The site on this HdeA/HdeB family protein posed a problem of mixed chemistry. Hydrophobic helical side chains lay close to loops, amides and charges of both signs, so a binder had to cover nonpolar surface while compensating the polar groups it took away from water. All structures and binding outcomes here were computed, and none was tested experimentally.

Target sequence: MMLKNSIKSTACAALFVLPTFAVADDSAEQLVQDALPVMHYTCASIAEEADGDEEFVVAVVGKMTALSLYNRQINIEDHAATDEEKAQLREAFIAALSEGCAADKNALLGGVVDNAVKSTLGL

Starting design, an 85-residue minibinder: VSEEELSGKKLTGRTKILYKILIYLMEKEGLKEEAKILKEIFEENSLGKALYYVKTLMKDKELIDKAPLVKRHYDWMMDLIKDEN

Folding the sequences together gives this model.
Amino acid sequence: MMLKNSIKSTACAALFVLPTFAVADDSAEQLVQDALPVMHYTCASIAEEADGDEEFVVAVVGKMTALSLYNRQINIEDHAATDEEKAQLREAFIAALSEGCAADKNALLGGVVDNAVKSTLGL
Amino acid sequence: VSEEELSGKKLTGRTKILYKILIYLMEKEGLKEEAKILKEIFEENSLGKALYYVKTLMKDKELIDKAPLVKRHYDWMMDLIKDEN
């Protein structure tokens, strides 16, 4: 219940923050450096650490999502151009993230996020 | 970017990021000497040696018991590599 609500609030912002930072190796290195400190969280441990702090969960998932999109070389604008399309993508992403964490709470959150990116975009 | 370039880049670029995360988790879970060795192998751009070294580490039950996040990331890496190939 609590984890699902936190994930529900979290995922939306991250999908549409990142694409224009792409300058070669410097951008890649910054994305990795930003995400590394949070890559140890599982679905269970992020819920425990956050203890209801939804902004913290949003920030963590956002960093993981940015890394996943970069690593897969995805321009999110190619998959959603209108605000309505973006909202639908957010809803699908949140659902995929929630399902992945419900299936295995001990999974690394970064892996669940990457799988959710893949499934949401039909990769 | 062609699928051939993406395929080659996925093996190189994506694999590099996955190993950087693994090294971070090793350091976080106290496997500092192992992380140092893996860093040195990775700087030599020897991805085959890196994979061999990590697979060898994952045979050590005492190590796995001390480093459950490293084990989980390793399992995820292996599943991901299978899906892409």

The binder initially met the target with two helices. From helix 1, Ile17 lay against target Val32, Leu67 and Tyr70, Ile21 against target Leu36 and Met39, and Tyr24, Leu25 and Lys28 around target His40. From helix 5, Arg72 and His73 reached the target loop carrying Leu108, while Trp76 covered target Gly110, Gly111 and Asp114. Every change below was made in the binder and judged against the current lead, at first the starting design.

## Trial 1: Ile21Trp

Ile21Trp was predicted to destabilize the complex severely. The isoleucine on helix 1 had rested against target Leu36 and Met39, an aliphatic side chain meeting two nonpolar partners. With tryptophan, the binder could not be placed reliably. Since tryptophan is also hydrophobic, its large, rigid ring was the likelier difficulty.

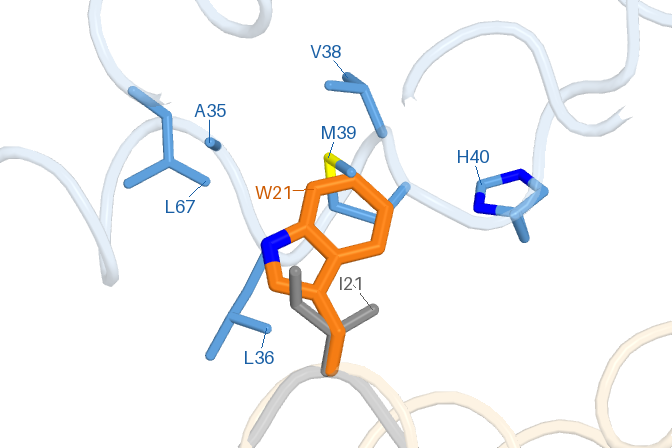
Ile21Trp laid onto the earlier design's pose, with the old side chain gray, the new one orange, and target residues, including Leu36 and Met39, blue. Only one of the repeated predictions is pictured each time, with dashes for its possible hydrogen bonds; the text follows the consensus of the predictions, so the two can differ.

## Trial 2: Tyr24Ile

With Tyr24Ile, the design was far less likely to bind, by the model. The tyrosine had contacted target Leu36, Pro37 and His40, and had hydrogen-bonded to His40 and the Pro37 backbone. Isoleucine offers neither a broad ring nor a hydroxyl, which may explain why no dependable binding arrangement emerged.

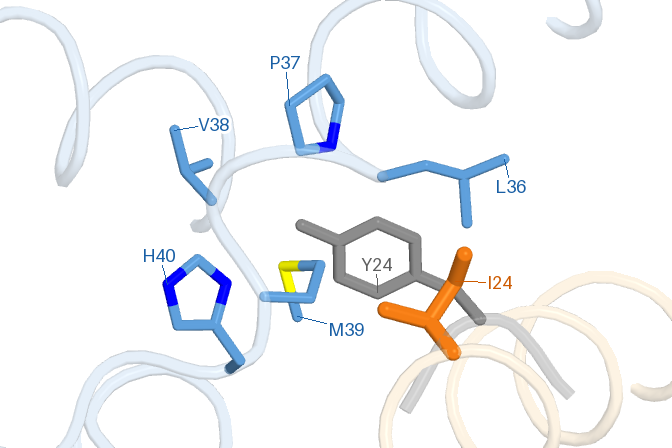
Tyr24Ile beside target Leu36, Pro37 and His40.

## Trial 3: Ile17Arg

Ile17Arg gave a predicted loss, leaving the starting design as the current lead. The isoleucine had occupied a largely nonpolar patch formed by target Val32, Leu67 and Tyr70. The variant's position on the target was uncertain, but drawing a charged guanidinium group out of water into that patch would probably be costly.

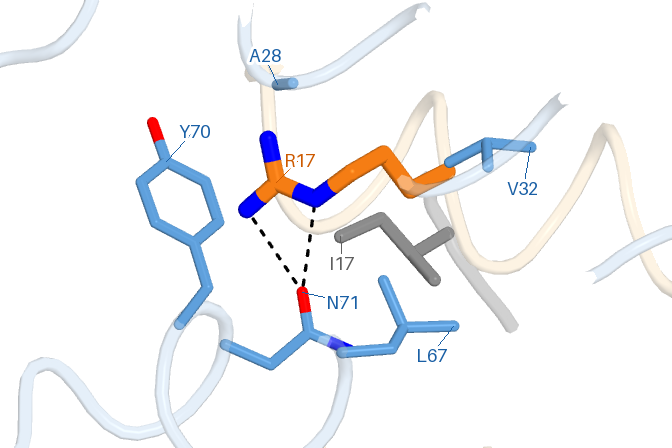
Ile17Arg near target Val32, Leu67 and Tyr70.

## Trial 4: Arg72Gln

Arg72Gln was predicted to boost binding and was carried forward. On helix 5, the arginine had touched target Asn106 and Leu108 and hydrogen-bonded to the Asn106 backbone. Glutamine kept that bond, added another to the target's Leu108 backbone, and lay against Ala107 and Leu108. Its shorter amide can both donate and accept hydrogen bonds, which plausibly suited the loop. The gain came although binder Lys20 lost its salt bridge to target Glu29.

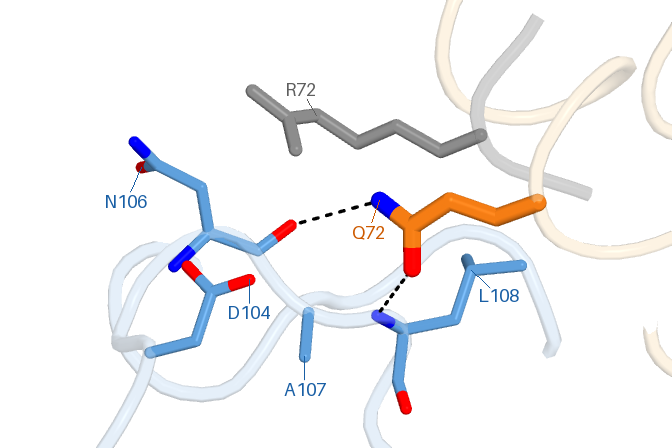
Arg72Gln with target Asn106, Ala107 and Leu108.

## Trial 5: Asp83Glu

Asp83Glu left predicted binding essentially unchanged and was not kept. In the current lead, this aspartate near the end of helix 5 had no consistent partner. The longer glutamate formed a salt bridge with target Lys118, and binder Tyr24 gained contact with target Met39. The ion pair may have repaid little more than the cost of desolvating and ordering its flexible side chains.

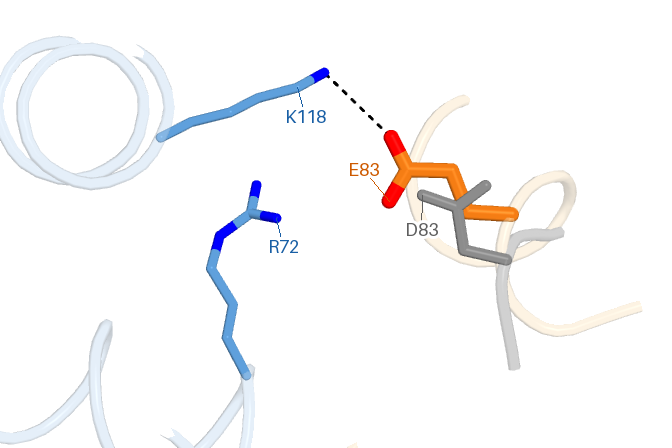
Asp83Glu with target Arg72 and Lys118.

## Trial 6: Lys20Ile and Leu25Trp

Together, Lys20Ile and Leu25Trp produced a large predicted loss. On helix 1, Lys20 had only grazed target Val32 and Leu36, while Leu25 had leaned on target His40. The variant had no trustworthy placement from which to read new contacts. Crowding by the tryptophan was one possible cause, but the two effects could not be separated.

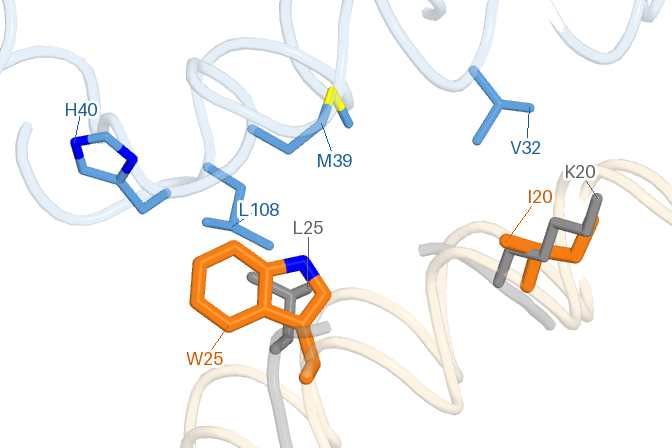
Lys20Ile and Leu25Trp with target Val32, Met39, His40 and Leu108.

## Trial 7: Trp76Val and Leu80Ile

The design with Trp76Val and Leu80Ile was expected to be a stronger binder and became the current lead. On helix 5, valine stayed against target Asp114 without the tryptophan's hydrogen bond. Leu80 had scarcely reached target Arg72 and Asp114, whereas isoleucine settled against target Asn71 and Arg72.

Elsewhere, binder Leu18 met target Asn71, Tyr24 met target Met39, and Lys20 regained its salt bridge to target Glu29, although Gln72 lost its bond to the target's Asn106 backbone. The compact, branched pair may have let both helices seat better, but neither change could be credited alone.

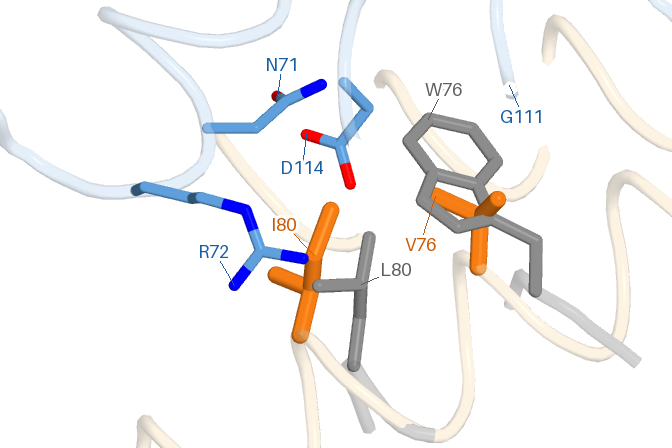
Trp76Val and Leu80Ile with target Asn71, Arg72, Gly111 and Asp114.

## Trial 8: Leu25Phe and Val76Leu

Leu25Phe with Val76Leu was predicted to diminish binding sharply. The binder shifted: its residue 25 moved from target His40 to Leu36 and Met39, and its residue 76 from target Asp114 to Asn71. Binder Ile21 left target Leu36 and Met39 for Val32, which binder Ile17 no longer touched, and Tyr24 gained a hydrogen bond to target Glu29. Added bulk at either position may have pushed helix 1 out of register.

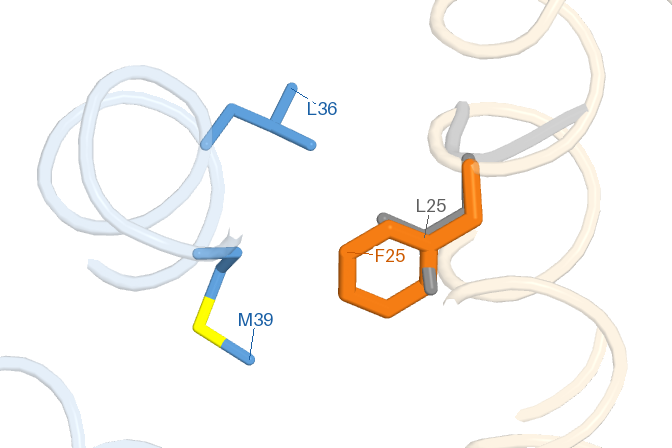
Leu25Phe near target Leu36 and Met39, with the old binder laid onto the new pose.

## Trial 9: Gln72Tyr and Ile80Leu

By the model, Gln72Tyr and Ile80Leu made the design much less likely to bind. Gln72 had fitted against target Ala107 and Leu108, bonding to the latter's backbone, and Ile80 had met target Asn71 and Arg72. No convincing complex was obtained. Replacing the amide with a bulky ring could have spoiled the loop contact, though altered branching at binder position 80 might also have contributed.

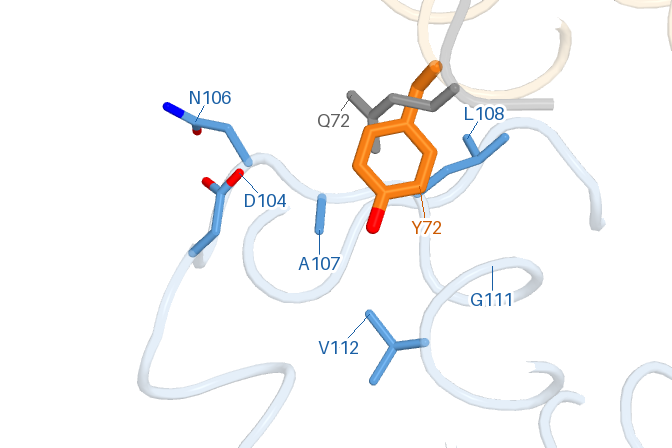
Gln72Tyr beside target Asn106, Ala107 and Leu108.

## Trial 10: Arg14Leu and Ile80Gln

Arg14Leu plus Ile80Gln was expected to make a weaker binder. On helix 1, Arg14 had spanned target Tyr70, Asn71 and Gln73 and bonded to the Asn71 backbone; leucine kept only a contact with Asn71. Binder Gln80 retained the isoleucine's partners and added hydrogen bonds to target Asn71 and Asp114, while binder Leu18 parted from Asn71. The new bonds apparently did not offset the lost contacts or the cost of burying an amide.

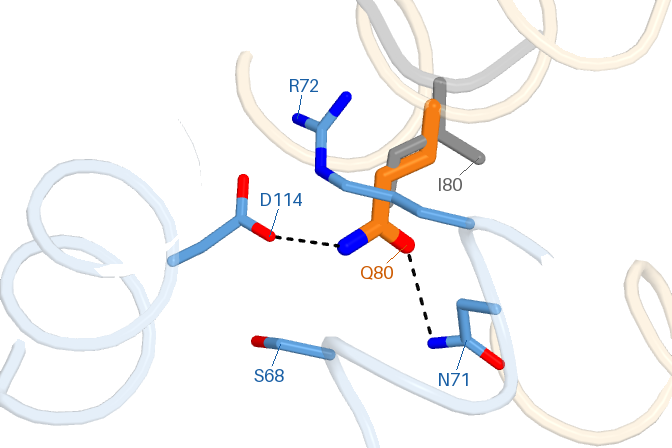
Ile80Gln with target Asn71, Arg72 and Asp114.

## Trial 11: Val76Tyr

Val76Tyr was predicted to destabilize the complex. Tyrosine kept the valine's contact with target Asp114 and added a hydrogen bond to it, and binder Gln72 again bonded to the target's Asn106 backbone. However, binder Ile17, Leu69 and Ile80 lost touch with target Ala28, Thr42 and Asn71, respectively. Like the earlier tryptophan, the ring seemed to secure a local bond at the expense of the wider fit.

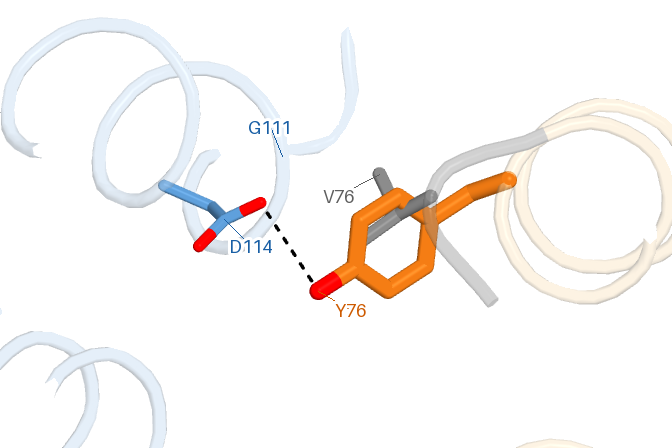
Val76Tyr next to target Gly111 and Asp114.

## Trial 12: Gly13Glu and Phe42Val

Gly13Glu and Phe42Val brought a predicted gain, and both entered the current lead. Gly13, on helix 1, had just brushed target Tyr70, and glutamate found no lasting partner. Binder position 42, on helix 2, had none before or after. Meanwhile, Arg14 lost its bond to the target's Asn71 backbone and Ile17 lost contact with target Ala28. The contacts did not explain the result. Replacing glycine may have steadied helix 1, but neither change was tested alone.

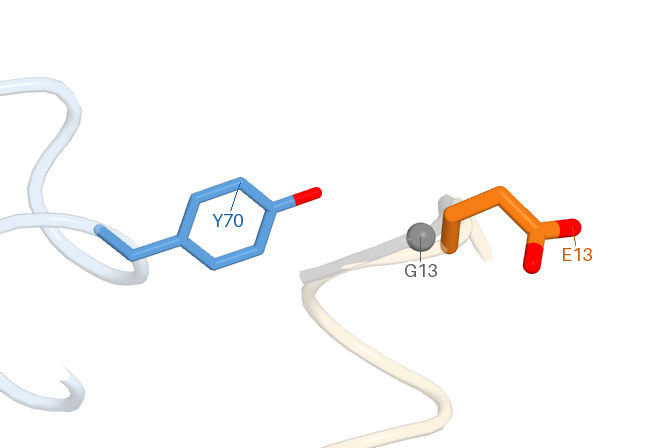
Gly13Glu with target Tyr70.

## Trial 13: Leu69Gln

After Leu69Gln, the design was less likely to bind, by the model. This helix 5 leucine had lain against target Thr42 and Leu108. Glutamine retained the Leu108 contact, lost Thr42 and hydrogen-bonded to the target's His40 backbone. A polar amide was probably a poorer neighbor for the target's leucine, even with a bonding partner available.

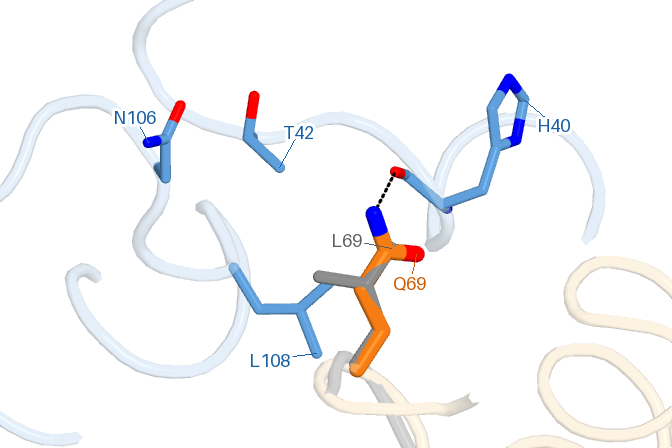
Leu69Gln among target His40, Thr42 and Leu108.

## Trial 14: Tyr24Lys and Gln72Arg

Combining Tyr24Lys with Gln72Arg led to a steep predicted loss. Tyr24 had covered target Leu36, Pro37, Met39 and His40, with hydrogen bonds to His40 and the Pro37 backbone, while Gln72 had bonded to the target's Leu108 backbone. How the variant would sit remained unresolved. The result agreed with earlier single changes, in which removing the tyrosine was costly and glutamine outranked arginine on the binder.

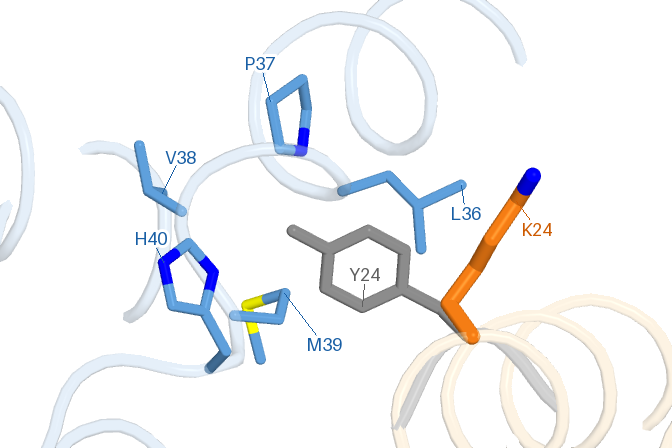
Tyr24Lys laid onto the earlier design's pose, near target Leu36, Pro37, Met39 and His40.

## Trial 15: Leu69Asp and Ile80Phe

Leu69Asp and Ile80Phe were jointly predicted to diminish binding. Aspartate kept target Leu108 but lost Thr42, and phenylalanine kept target Asn71 but lost Arg72. Binder Arg14, Leu18 and Leu25 also separated from target Tyr70, Asn71 and Leu108, respectively, although Ile17 reached target Leu67 and Gln72 bonded to the target's Asn106 backbone. A charge beside nonpolar surface, an oversized ring, or both could have been responsible.

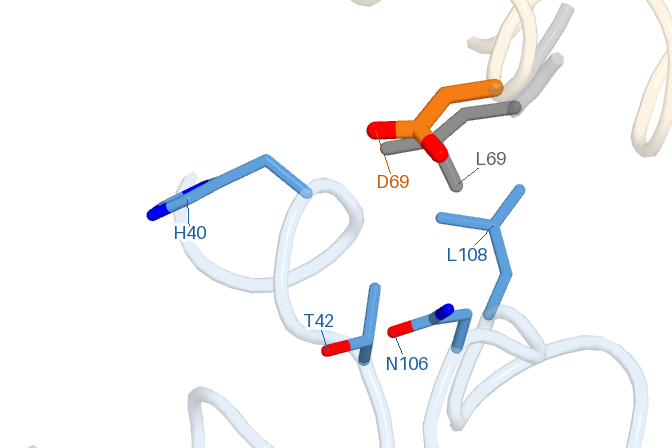
Leu69Asp with target His40, Thr42 and Leu108.

## Trial 16: Leu69Val

Leu69Val was about as likely to bind as the current lead, by the model, so leucine stayed. Valine held on to target Leu108 but not Thr42, and binder Asp79 no longer sat close to the like charge of target Asp114. Since glutamine had also lost the Thr42 contact and fared worse, nonpolar character seemed to matter more here than reach.

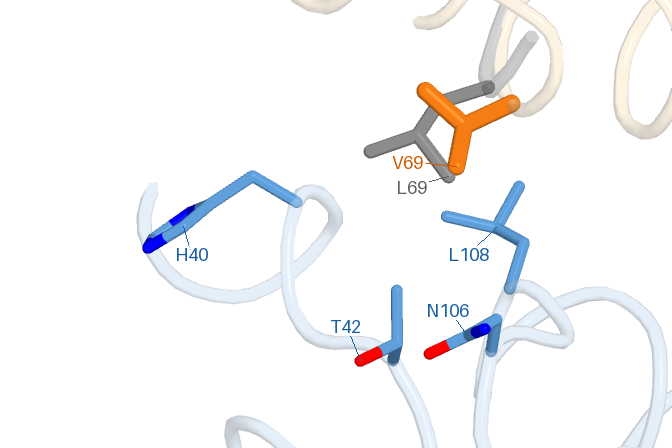
Leu69Val near target Thr42 and Leu108.

## Trial 17: Lys20Ala and Leu69Tyr

The variant carrying Lys20Ala and Leu69Tyr was expected to be a weaker binder. Lys20 had made glancing contact with target Val32 and Leu36, and alanine skimmed only Leu36. Tyrosine preserved the leucine's contacts with target Thr42 and Leu108. Binder Gln72 lost target Ala107, while Arg14 recovered its bond to the target's Asn71 backbone. These small differences did not clearly account for the outcome or implicate either change.

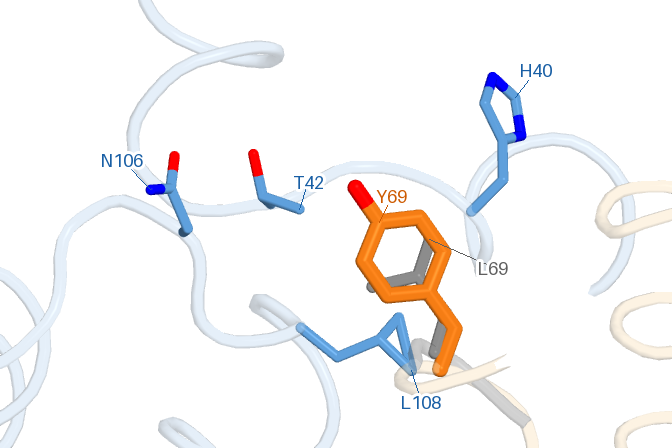
Leu69Tyr beside target Thr42, Asn106 and Leu108.

## Trial 18: Leu25Lys

Leu25Lys was predicted to destabilize the complex greatly and was not kept. In the current lead, the leucine had bridged target His40 and Leu108, linking helix 1 to two loop segments. With lysine, the model settled on no credible orientation. An ammonium group was probably hard to accommodate in a space that had held hydrocarbon.

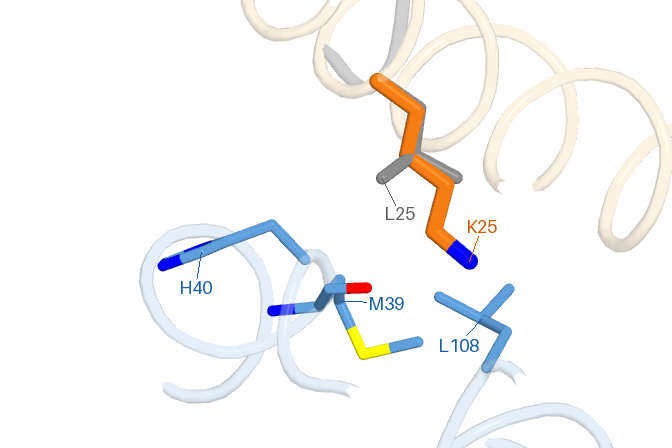
Leu25Lys laid onto the earlier design's pose, with target Met39, His40 and Leu108.

## The final design and the target's preferences

The best design overall came from trial 12 and carried Gly13Glu, Phe42Val, Arg72Gln, Trp76Val and Leu80Ile. It was expected to be a far stronger binder than the start, and its interface was modeled with confidence.

Final sequence: VSEEELSGKKLTERTKILYKILIYLMEKEGLKEEAKILKEIVEENSLGKALYYVKTLMKDKELIDKAPLVKQHYDVMMDIIKDEN

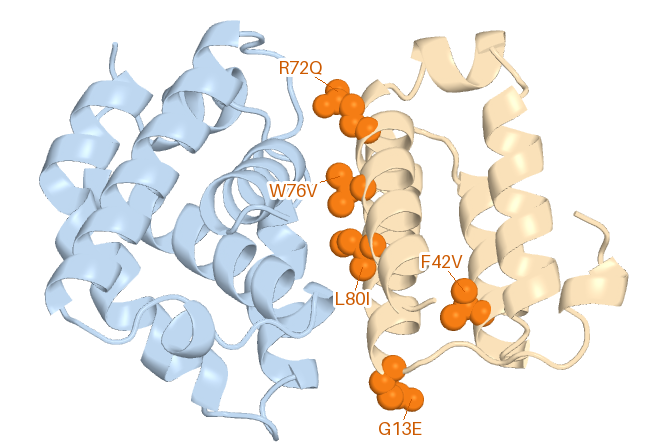
The whole final complex, with the target pale blue, the binder pale orange, and side chains that differ from the start as orange spheres.

On binder helix 1, the predictions favored medium-sized aliphatic side chains: Ile17 against target Val32 and Tyr70, Ile21 against target Leu36 and Met39, and Leu25 against target His40 and Leu108. Binder Tyr24 supplied both an aromatic surface and hydrogen bonds to target His40 and the Pro37 backbone. Binder Arg14 and Leu18 extended the interface around target Asn71, with the arginine bonding to target Gln73.

On helix 5, they favored leucine or valine at position 69, glutamine at 72 to pair with the target's loop backbone, and the compact combination of Val76 and Ile80. Binder Asp79 formed salt bridges with target Arg72 and Lys118, and Asp83 with target Arg72, though lengthening residue 83 had brought no predicted gain.

The predictions argued against positive charge at binder positions 17 and 25, tryptophan at 21, loss of the tyrosine at 24, glutamine at 69 and tyrosine at 76. Aromatic residues at 25 also fared badly, though only in paired changes. Overall, the modeled target preferred well-fitted nonpolar side chains on both helices, and an added hydrogen bond or salt bridge was not by itself enough to improve a design.